Q: What surface of the target does the binder cover?

A: The nanobody lies across a short helix and neighbouring loops and strands of ribosomal RNA large subunit methyltransferase H, from Actinomycetota, possibly one domain of the protein. All structures and binding changes here are computed, not measured.

Q: These are the sequences, each numbered sequentially rather than by an antibody scheme.

Target: MSKKSRPLCDHYVSLLRPYANIDIREIDGAPPSEGVEQAVIREGAAILRRIRPGALVVALDRTGREFHSVEFSLFLAEQKLHGVSDFQFILGGAFGLDARVLAAANLVWSLSLLTFPHQLARVIVLEQLYRAIRIERGEPYHY

Starting nanobody: DVQLVESGGGLVQPGGSLRLSCAASESIPSYDSMAWYRQGPGEQRELVAVILSGDRTRYADSVKGRFTISRDNAKNMVYLLMSNLRPEDTAVYYCNRNGKPPWGQGTQVTVSS

Here is the predicted structure of the unmutated complex.
Amino acid sequence: MSKKSRPLCDHYVSLLRPYANIDIREIDGAPPSEGVEQAVIREGAAILRRIRPGALVVALDRTGREFHSVEFSLFLAEQKLHGVSDFQFILGGAFGLDARVLAAANLVWSLSLLTFPHQLARVIVLEQLYRAIRIERGEPYHY
Amino acid sequence: DVQLVESGGGLVQPGGSLRLSCAASESIPSYDSMAWYRQGPGEQRELVAVILSGDRTRYADSVKGRFTISRDNAKNMVYLLMSNLRPEDTAVYYCNRNGKPPWGQGTQVTVSS
């Protein structure tokens, strides 16, 4: 994790801890000498092996569904009411996610049509999770 | 559980076209991904195409430009339009949600002269 993005990640992880167990797993990137296609395939295979049975899998891709913040909060709350207790958020590397990962996801979520560096996207995901929890609980944060 | 039934396969000549259909037993949320997979003789099942929210699509390299995935959420249908078919496209084709069991019967596509 870059020195510039790590304090923000730690900040939102800290804010989330009273509400959820947060486990962040990083998968080693493909060697620079590998082609783009092979890197995506190798990263995709590693991701697929780590999908937990019973988890609701959310893959981040700009071709996915966009949400307003209240909508996203309601989506998460509805899944929890239906017995989902494990959410798995998947962010791709520099070249995006393998189609096999997108096909395996329960939701493909777009943060924006814009492209973000993966480290910044991680911070945004964590912040949006915190925001969704504050909205769900009726606590001041989202206005 | 959503049940998925594939149909539309058959025997075609190289260069021919087929449209496969997948009927879902109940509506599938528009944000959910749906996909077509195929399994050739003695091969592992492979992803062919996926359709995402907003009808955005991704394809295996071997079928890009020849196959089109689409869906009609009002009819609970997913389609695979296959054109310019080749002998190597011969396989059982499966429609699936999330790449997980259960798998349907599939529909056989045979491309041969």
């Amino acid at each position: 994790m870059s020195k510039k993005s790590r304090p923000l990640c730690d900040h939102y992880v800290s804010l989330l801890r009273p509400y959820a167990n947060i486990d962040i797993r990083e998968i080693d990137g493909a060697p620079p000498s590998e082609g783009v296609e092979q890197a995506v395939i190798r990263e995709g295979a590693a991701i697929l092996r780590r999908i937990r049975p019973g988890a609701l899998v959310v893959a981040l891709d700009r071709t996915g569904r966009e949400f307003h913040s209240v909508e996203f909060s309601l989506f998460l709350a509805e899944q929890k009411l239906h017995g989902v207790s494990d959410f798995q958020f998947i962010l791709g590397g520099a070249f995006g996610l393998d189609a096999r990962v997108l096909a395996a996801a329960n939701l493909v979520w777009s943060l924006s049509l814009l492209t973000f560096p993966h480290q910044l996207a991680r911070v945004i995901v964590l912040e949006q999770l915190y925001r969704a929890i504050r909205i769900e609980r009726g606590e001041p944060y989202h206005y | 559980d959503v049940q998925l039934v594939e149909s539309g396969g058959g025997l075609v000549q190289p260069g021919g076209s087929l449209r496969l259909s997948c009927a879902a037993s109940e509506s599938i949320p528009s944000y959910d991904s749906m996909a077509w997979y195929r399994q050739g003789p003695g091969e592992q099942r492979e992803l062919v195409a996926v359709i995402l929210s907003g009808d955005r699509t991704r394809y295996a390299d071997s079928v890009k430009g020849r196959f089109t995935i689409s869906r009609d959420n009002a009819k609970n249908m997913v389609y695979l339009l296959m054109s310019n078919l080749r002998p190597e496209d011969t396989a059982v084709y499966y429609c699936n949600r999330n790449g997980k069991p259960p798998w349907g019967q599939g529909t056989q596509v045979t491309v041969s002269s």

Binder Gly54, in CDR2, has no steady target contact. Does Gly54Thr make the nanobody stick better?

A: Yes, predicted binding improves greatly. Threonine hydrogen-bonds to the backbone of target Thr63 and rests against Gly64 and Arg65, probably anchoring CDR2 where glycine offers no side chain. This variant becomes the parent sequence.

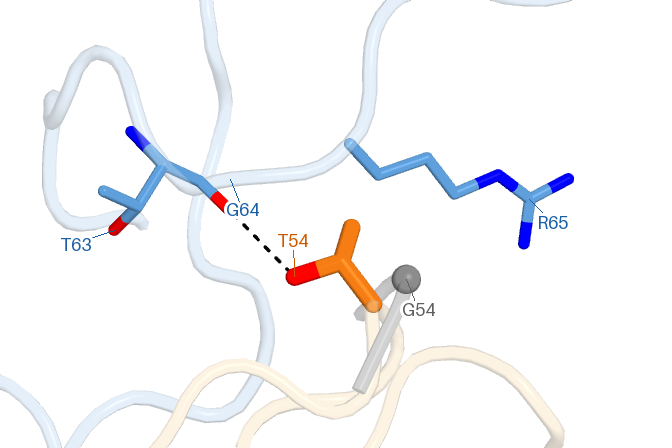
Gly54Thr beside target Thr63, Gly64 and Arg65, with old side chains gray, new ones orange and target residues blue. Dashes in these pictures mark polar contacts in a single prediction; only those that persist from model to model count as bonds in the text.

Q: What is the expected outcome of Ser33Thr+Thr54Gln? Ser33, in CDR1, grazes target Leu102, Ala105 and Val108, while Thr54 holds the Thr63 loop.

A: Likely impaired relative to the parent. Thr33 hydrogen-bonds to the backbone of target Ala103 and Ala105, but Gln54 loses the loop. That loss is a plausible cause, though the mutations are not separated.

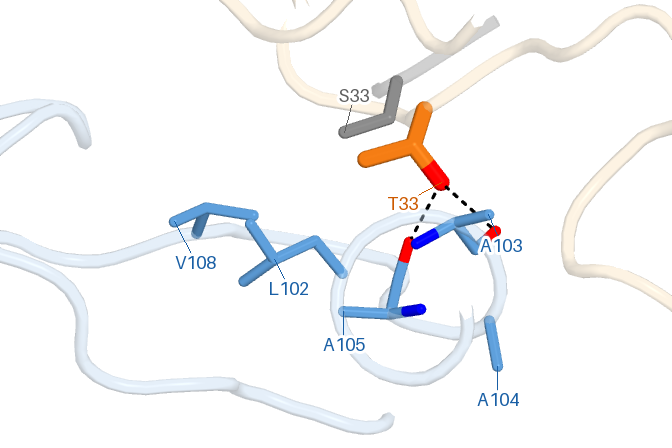
Ser33Thr near target Leu102, Ala103, Ala105 and Val108.

Q: Is Tyr31Thr+Lys100Phe positive, negative or null for affinity? Tyr31 lies against target Phe75 and Asn106 and hydrogen-bonds to Gln79; Lys100, in CDR3, skims target Ala55, Val57, Ala104 and Asn106.

A: Strongly negative, most likely. No reliable binding arrangement emerges, so new contacts are unknown. Losing the aromatic ring at 31 or adding one at 100 could be responsible.

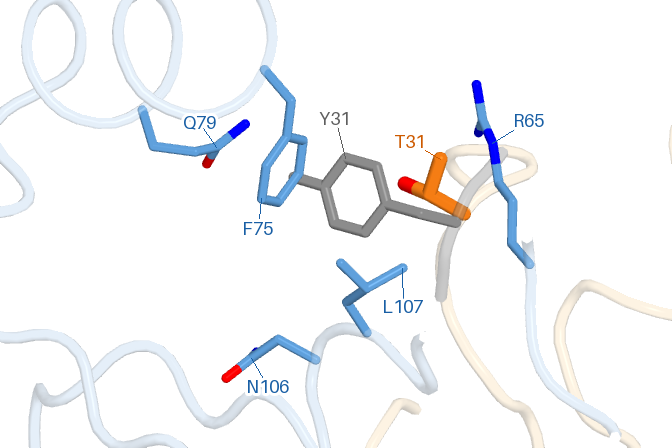
Tyr31Thr laid onto the parent's pose, near target Arg65, Phe75, Gln79 and Asn106.

Q: Would you expect Arg56Ser+Asn98Ala to help engagement? Arg56 leans on target Thr63, and Asn98 hydrogen-bonds with target Ala103, Ala105 and Asn106.

A: Yes, it should help. Ser56 only brushes Thr63 and Ala98 sits against Asn106, while binder Asp32 and Ser33 gain hydrogen bonds to the backbone of target Asn106 and Leu102, respectively. Smaller side chains may let CDR1 settle closer. Both mutations join the parent sequence.

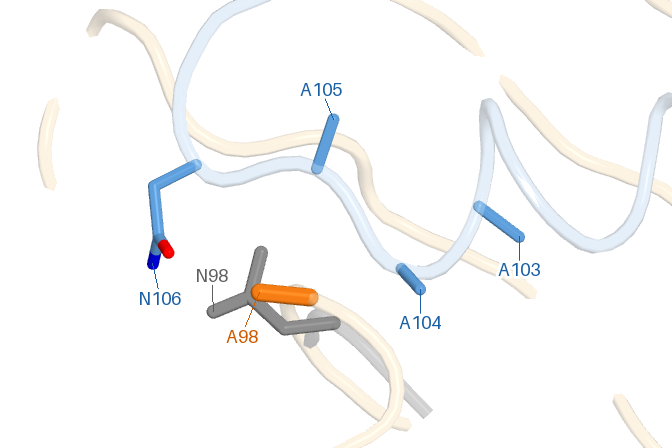
Asn98Ala beside target Ala103, Ala104, Ala105 and Asn106.

Q: Sort Ser33Pro+Lys100Arg: stronger, weaker or no change? Ser33 now contacts target Ala103 and hydrogen-bonds with Leu102 and Ala105; Lys100 bonds to target Ala104 and Asn106.

A: A weaker binder, by prediction. Arginine keeps lysine's bonds. Proline nestles against target Ala105 and Asn106 but cannot donate hydrogen bonds, and binder Asp32 and Gly99 also lose backbone bonds, which may explain the decline.

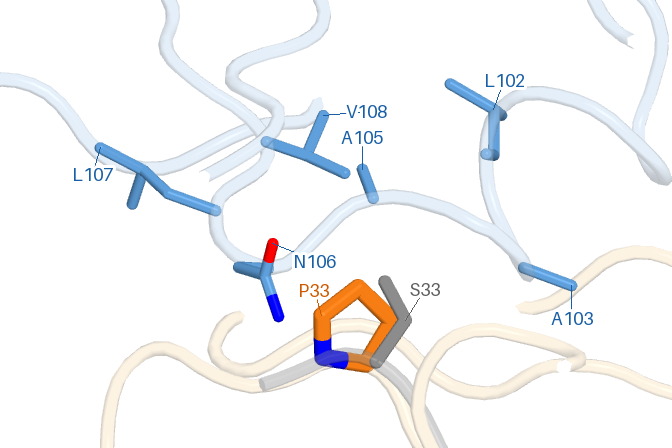
Ser33Pro near target Leu102, Ala103, Ala105 and Asn106.

Q: Asp32 shares a backbone hydrogen bond with target Asn106. Does Asp32Glu improve binding?

A: No, predicted binding stays roughly where it is. Glu32 scarcely reaches Asn106, but binder Tyr31 and Leu52 pick up contacts with target Asn106 and Thr63, perhaps offsetting the lost bonds.

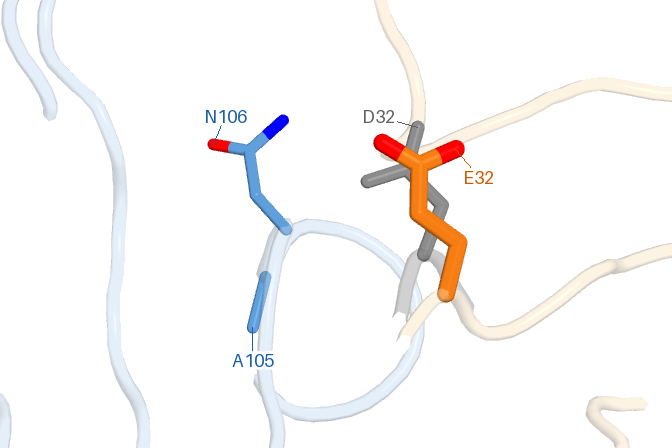
Asp32Glu beside target Ala105 and Asn106.

Q: How should Ser33Pro+Asp55Gly compare with the parent? Ser33 bonds with target Leu102 and Ala105, while Asp55, in CDR2, has no lasting contact.

A: Likely impaired. Pro33 rests on target Ala105, and Gly55 makes no steady contact. Hydrogen bonds from binder positions 32, 33, 99 and 100 disappear, suggesting that proline disturbs this network.

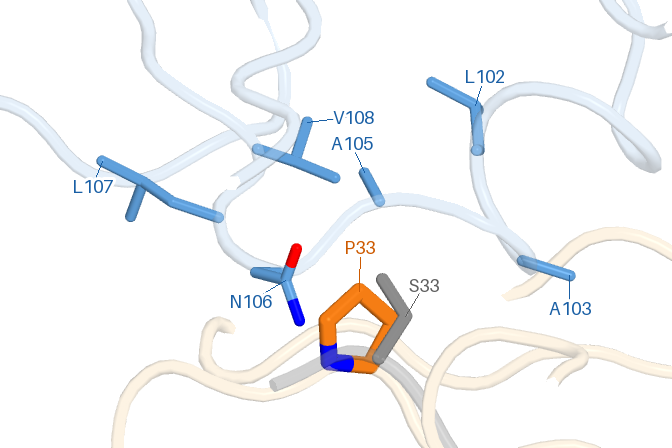
Ser33Pro near target Leu102, Ala103, Ala105 and Val108.

Q: Rate Asp32Glu+Lys100Arg for affinity. Both original residues hydrogen-bond with target Asn106, and Lys100 also with Ala104.

A: Null, most likely. Glu32 gives up its backbone bond, while binder Arg100 keeps both of lysine's. One long, positive hydrogen-bond donor seems able to replace another.

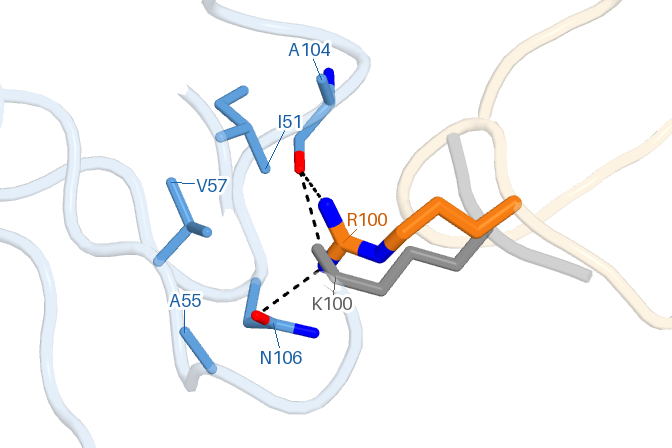
Lys100Arg near target Ala55, Val57, Ala104 and Asn106.

Q: Would Asp55Gly alone help, given that Asp55 has no steady partner on the target?

A: No, predicted engagement seems unaffected. Glycine finds no partner either. This points to proline as the liability in Ser33Pro+Asp55Gly.

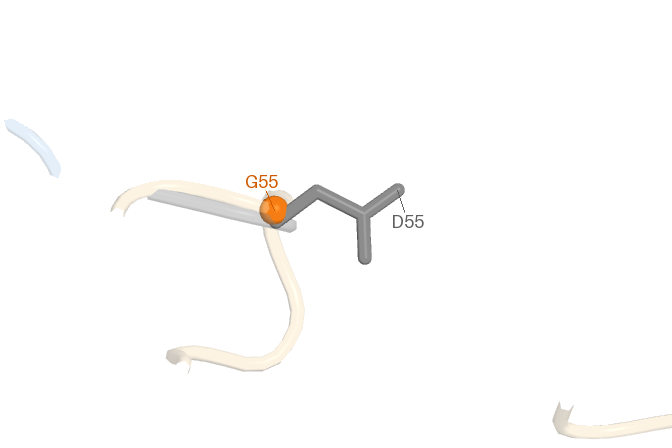
Asp55Gly, with no target residue close enough to draw.

Q: Lys100 hydrogen-bonds to target Asn106 and the Ala104 backbone. Is Lys100Val stronger, weaker or unchanged?

A: Predicted to be weaker. Valine makes no stable contact, and binder Gly99 loses its backbone bond to target Ala103. A short, nonpolar side chain presumably cannot serve these polar groups as lysine and arginine do.

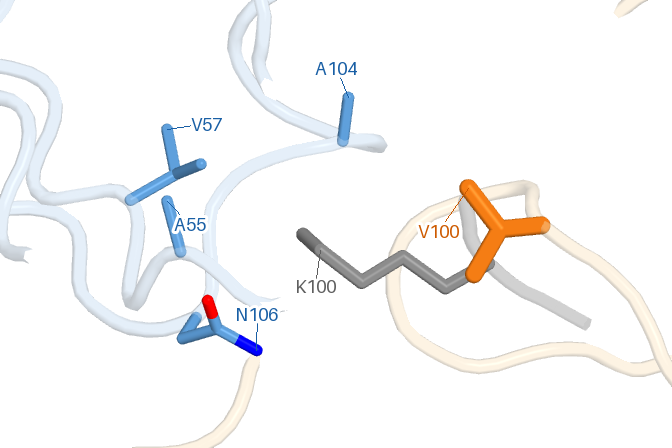
Lys100Val near target Ala55, Val57, Ala104 and Asn106.

Q: Does Ser33Trp+Ser53Tyr tighten binding? Ser33 sits against target Leu102, Ala103 and Ala105, and Ser53, in CDR2, just grazes target Arg65.

A: No, predicted binding is far worse, and the nanobody cannot be placed with confidence. Tryptophan may be too large for serine's close fit, but tyrosine could also contribute.

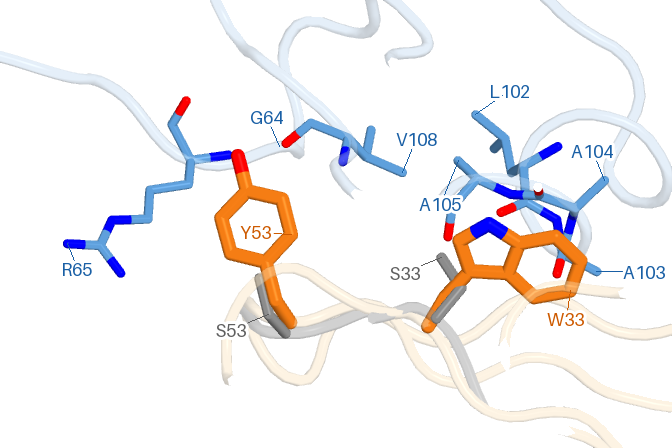
Ser33Trp+Ser53Tyr laid onto the parent's pose, near target Arg65, Leu102, Ala103 and Ala105.

Q: What outcome is expected for Ala35Ile+Ser56His? Ala35 lightly touches target Ala103, as Ser56 does target Thr63.

A: Likely much impaired. Ile35 presses on Ala103, and His56 contacts Thr63 and bonds to its backbone, yet binder Asp32 and Ser33 lose hydrogen bonds. Added bulk may displace CDR1, though the contacts do not explain so large a drop.

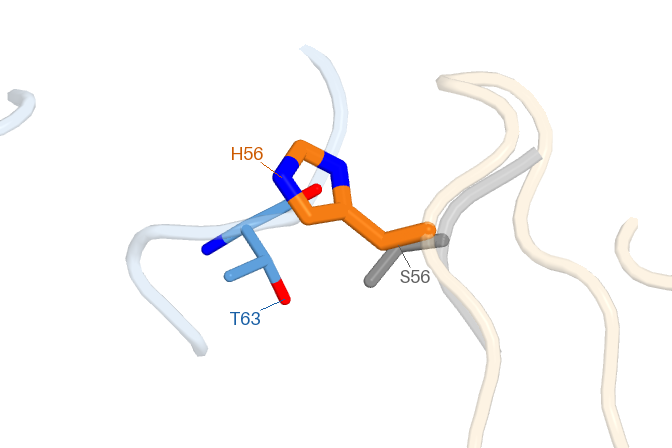
Ser56His beside target Thr63.

Q: Is Leu52Lys+Ser53Phe positive, negative or null? Leu52 lies against target Val108, and Ser53 is at the edge of target Arg65.

A: Strongly negative, most likely, with no dependable model of the complex. Lysine would put charge against a hydrophobic partner. Both variants with an aromatic residue at 53 fare badly, but neither isolates it.

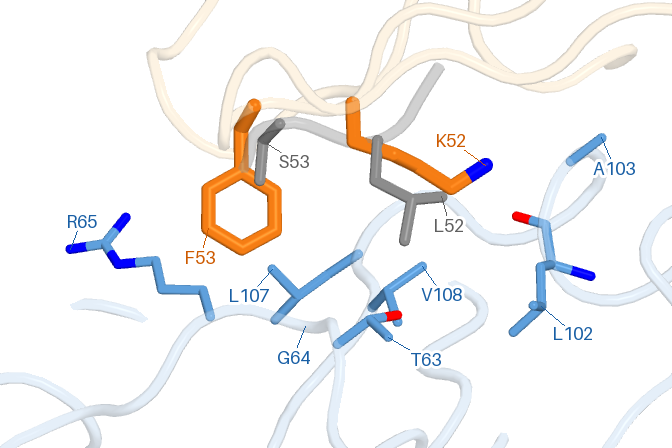
Leu52Lys+Ser53Phe laid onto the parent's pose, near target Thr63, Arg65, Leu102 and Val108.

Q: Would you expect Ser33Pro+Gly99Asn to aid engagement? Ser33 bonds with target Leu102 and Ala105, and Gly99 shares a backbone bond with target Ala103.

A: Yes, it should help. Pro33 fits against target Ala105, Asn106 and Val108, Asn99 meets Ala104, and binder Ala98 takes over the Ala103 bond. Lys100 shifts to the backbone of target Ala55. Since the other proline variants fare worse, Asn99 may be helping in its own right or accommodating the ring. The pair enters the parent sequence.

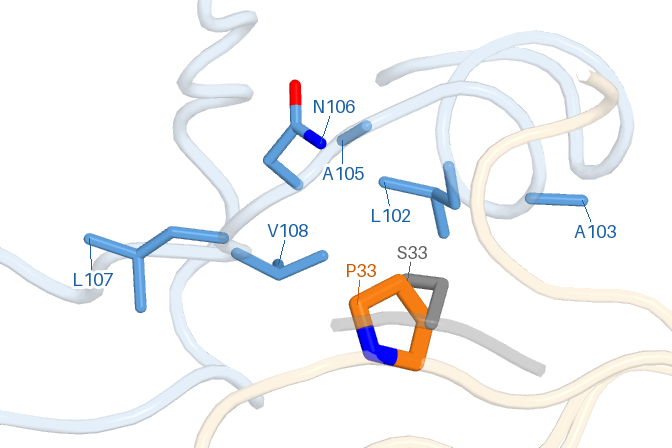
Ser33Pro near target Ala105, Asn106 and Val108.

Q: Sort Asp55Gly+Lys100Arg: stronger, weaker or no change? Binder Asp55 still lacks a steady contact, and Lys100 bonds to target Ala55.

A: No change is predicted. Gly55 remains free, while arginine keeps the Ala55 bond and adds one to target Asn106, without evident benefit.

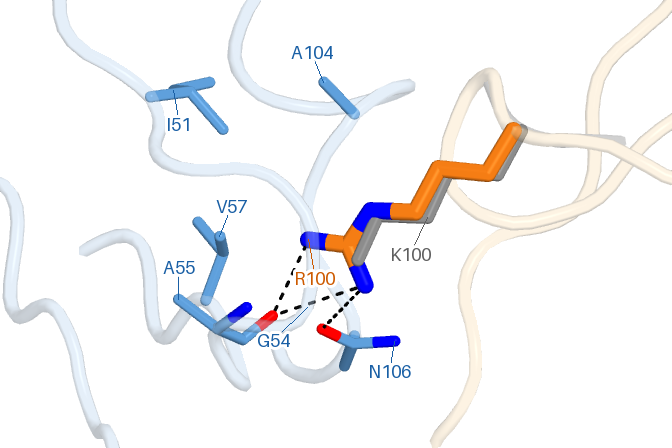
Lys100Arg near target Ala55, Val57, Ala104 and Asn106.

Q: Which design is best overall?

A: The one carrying Ser33Pro+Gly54Thr+Arg56Ser+Asn98Ala+Gly99Asn. It has a confidently modelled interface and is predicted to bind far better than the start.

Its sequence: DVQLVESGGGLVQPGGSLRLSCAASESIPSYDPMAWYRQGPGEQRELVAVILSTDSTRYADSVKGRFTISRDNAKNMVYLLMSNLRPEDTAVYYCNRANKPPWGQGTQVTVSS

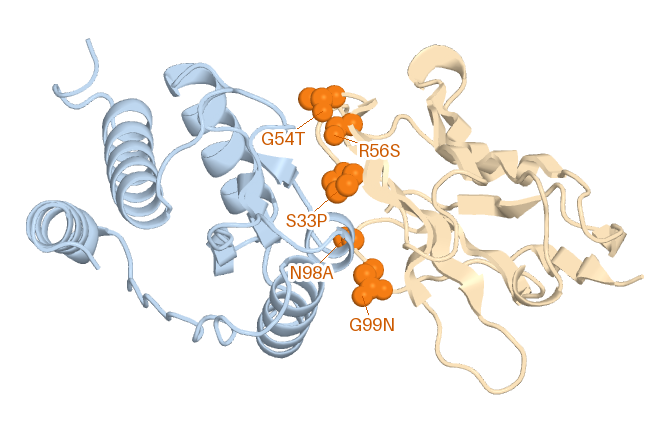
The final complex, target pale blue and binder pale orange, with side chains that differ from the start as orange spheres.

Q: What does this target want from a binder?

A: The predictions most clearly favor threonine at binder position 54, gripping the target's Thr63 to Arg65 loop. Along target Leu102 to Val108, they favor compact residues at binder 33, 35 and 98, with a long donor, lysine or arginine, at 100. Ser56 and Ala98 are supported as a pair, and Pro33 only alongside Asn99.

Binder Tyr31 supplies an aromatic face for target Phe75, and Leu52 a hydrophobic partner for Val108. Binder Leu47 and Val50 cover target Ala103, and Arg58 forms a salt bridge with target Asp61, though these three are never varied. Binder positions 32 and 55 tolerate the substitutions tried.

The predictions disfavor valine at binder 100 and, with less certainty because the mutations come in pairs, glutamine at 54, charge at 52, loss of the ring at 31, and added bulk at 33, 35, 53 or 56.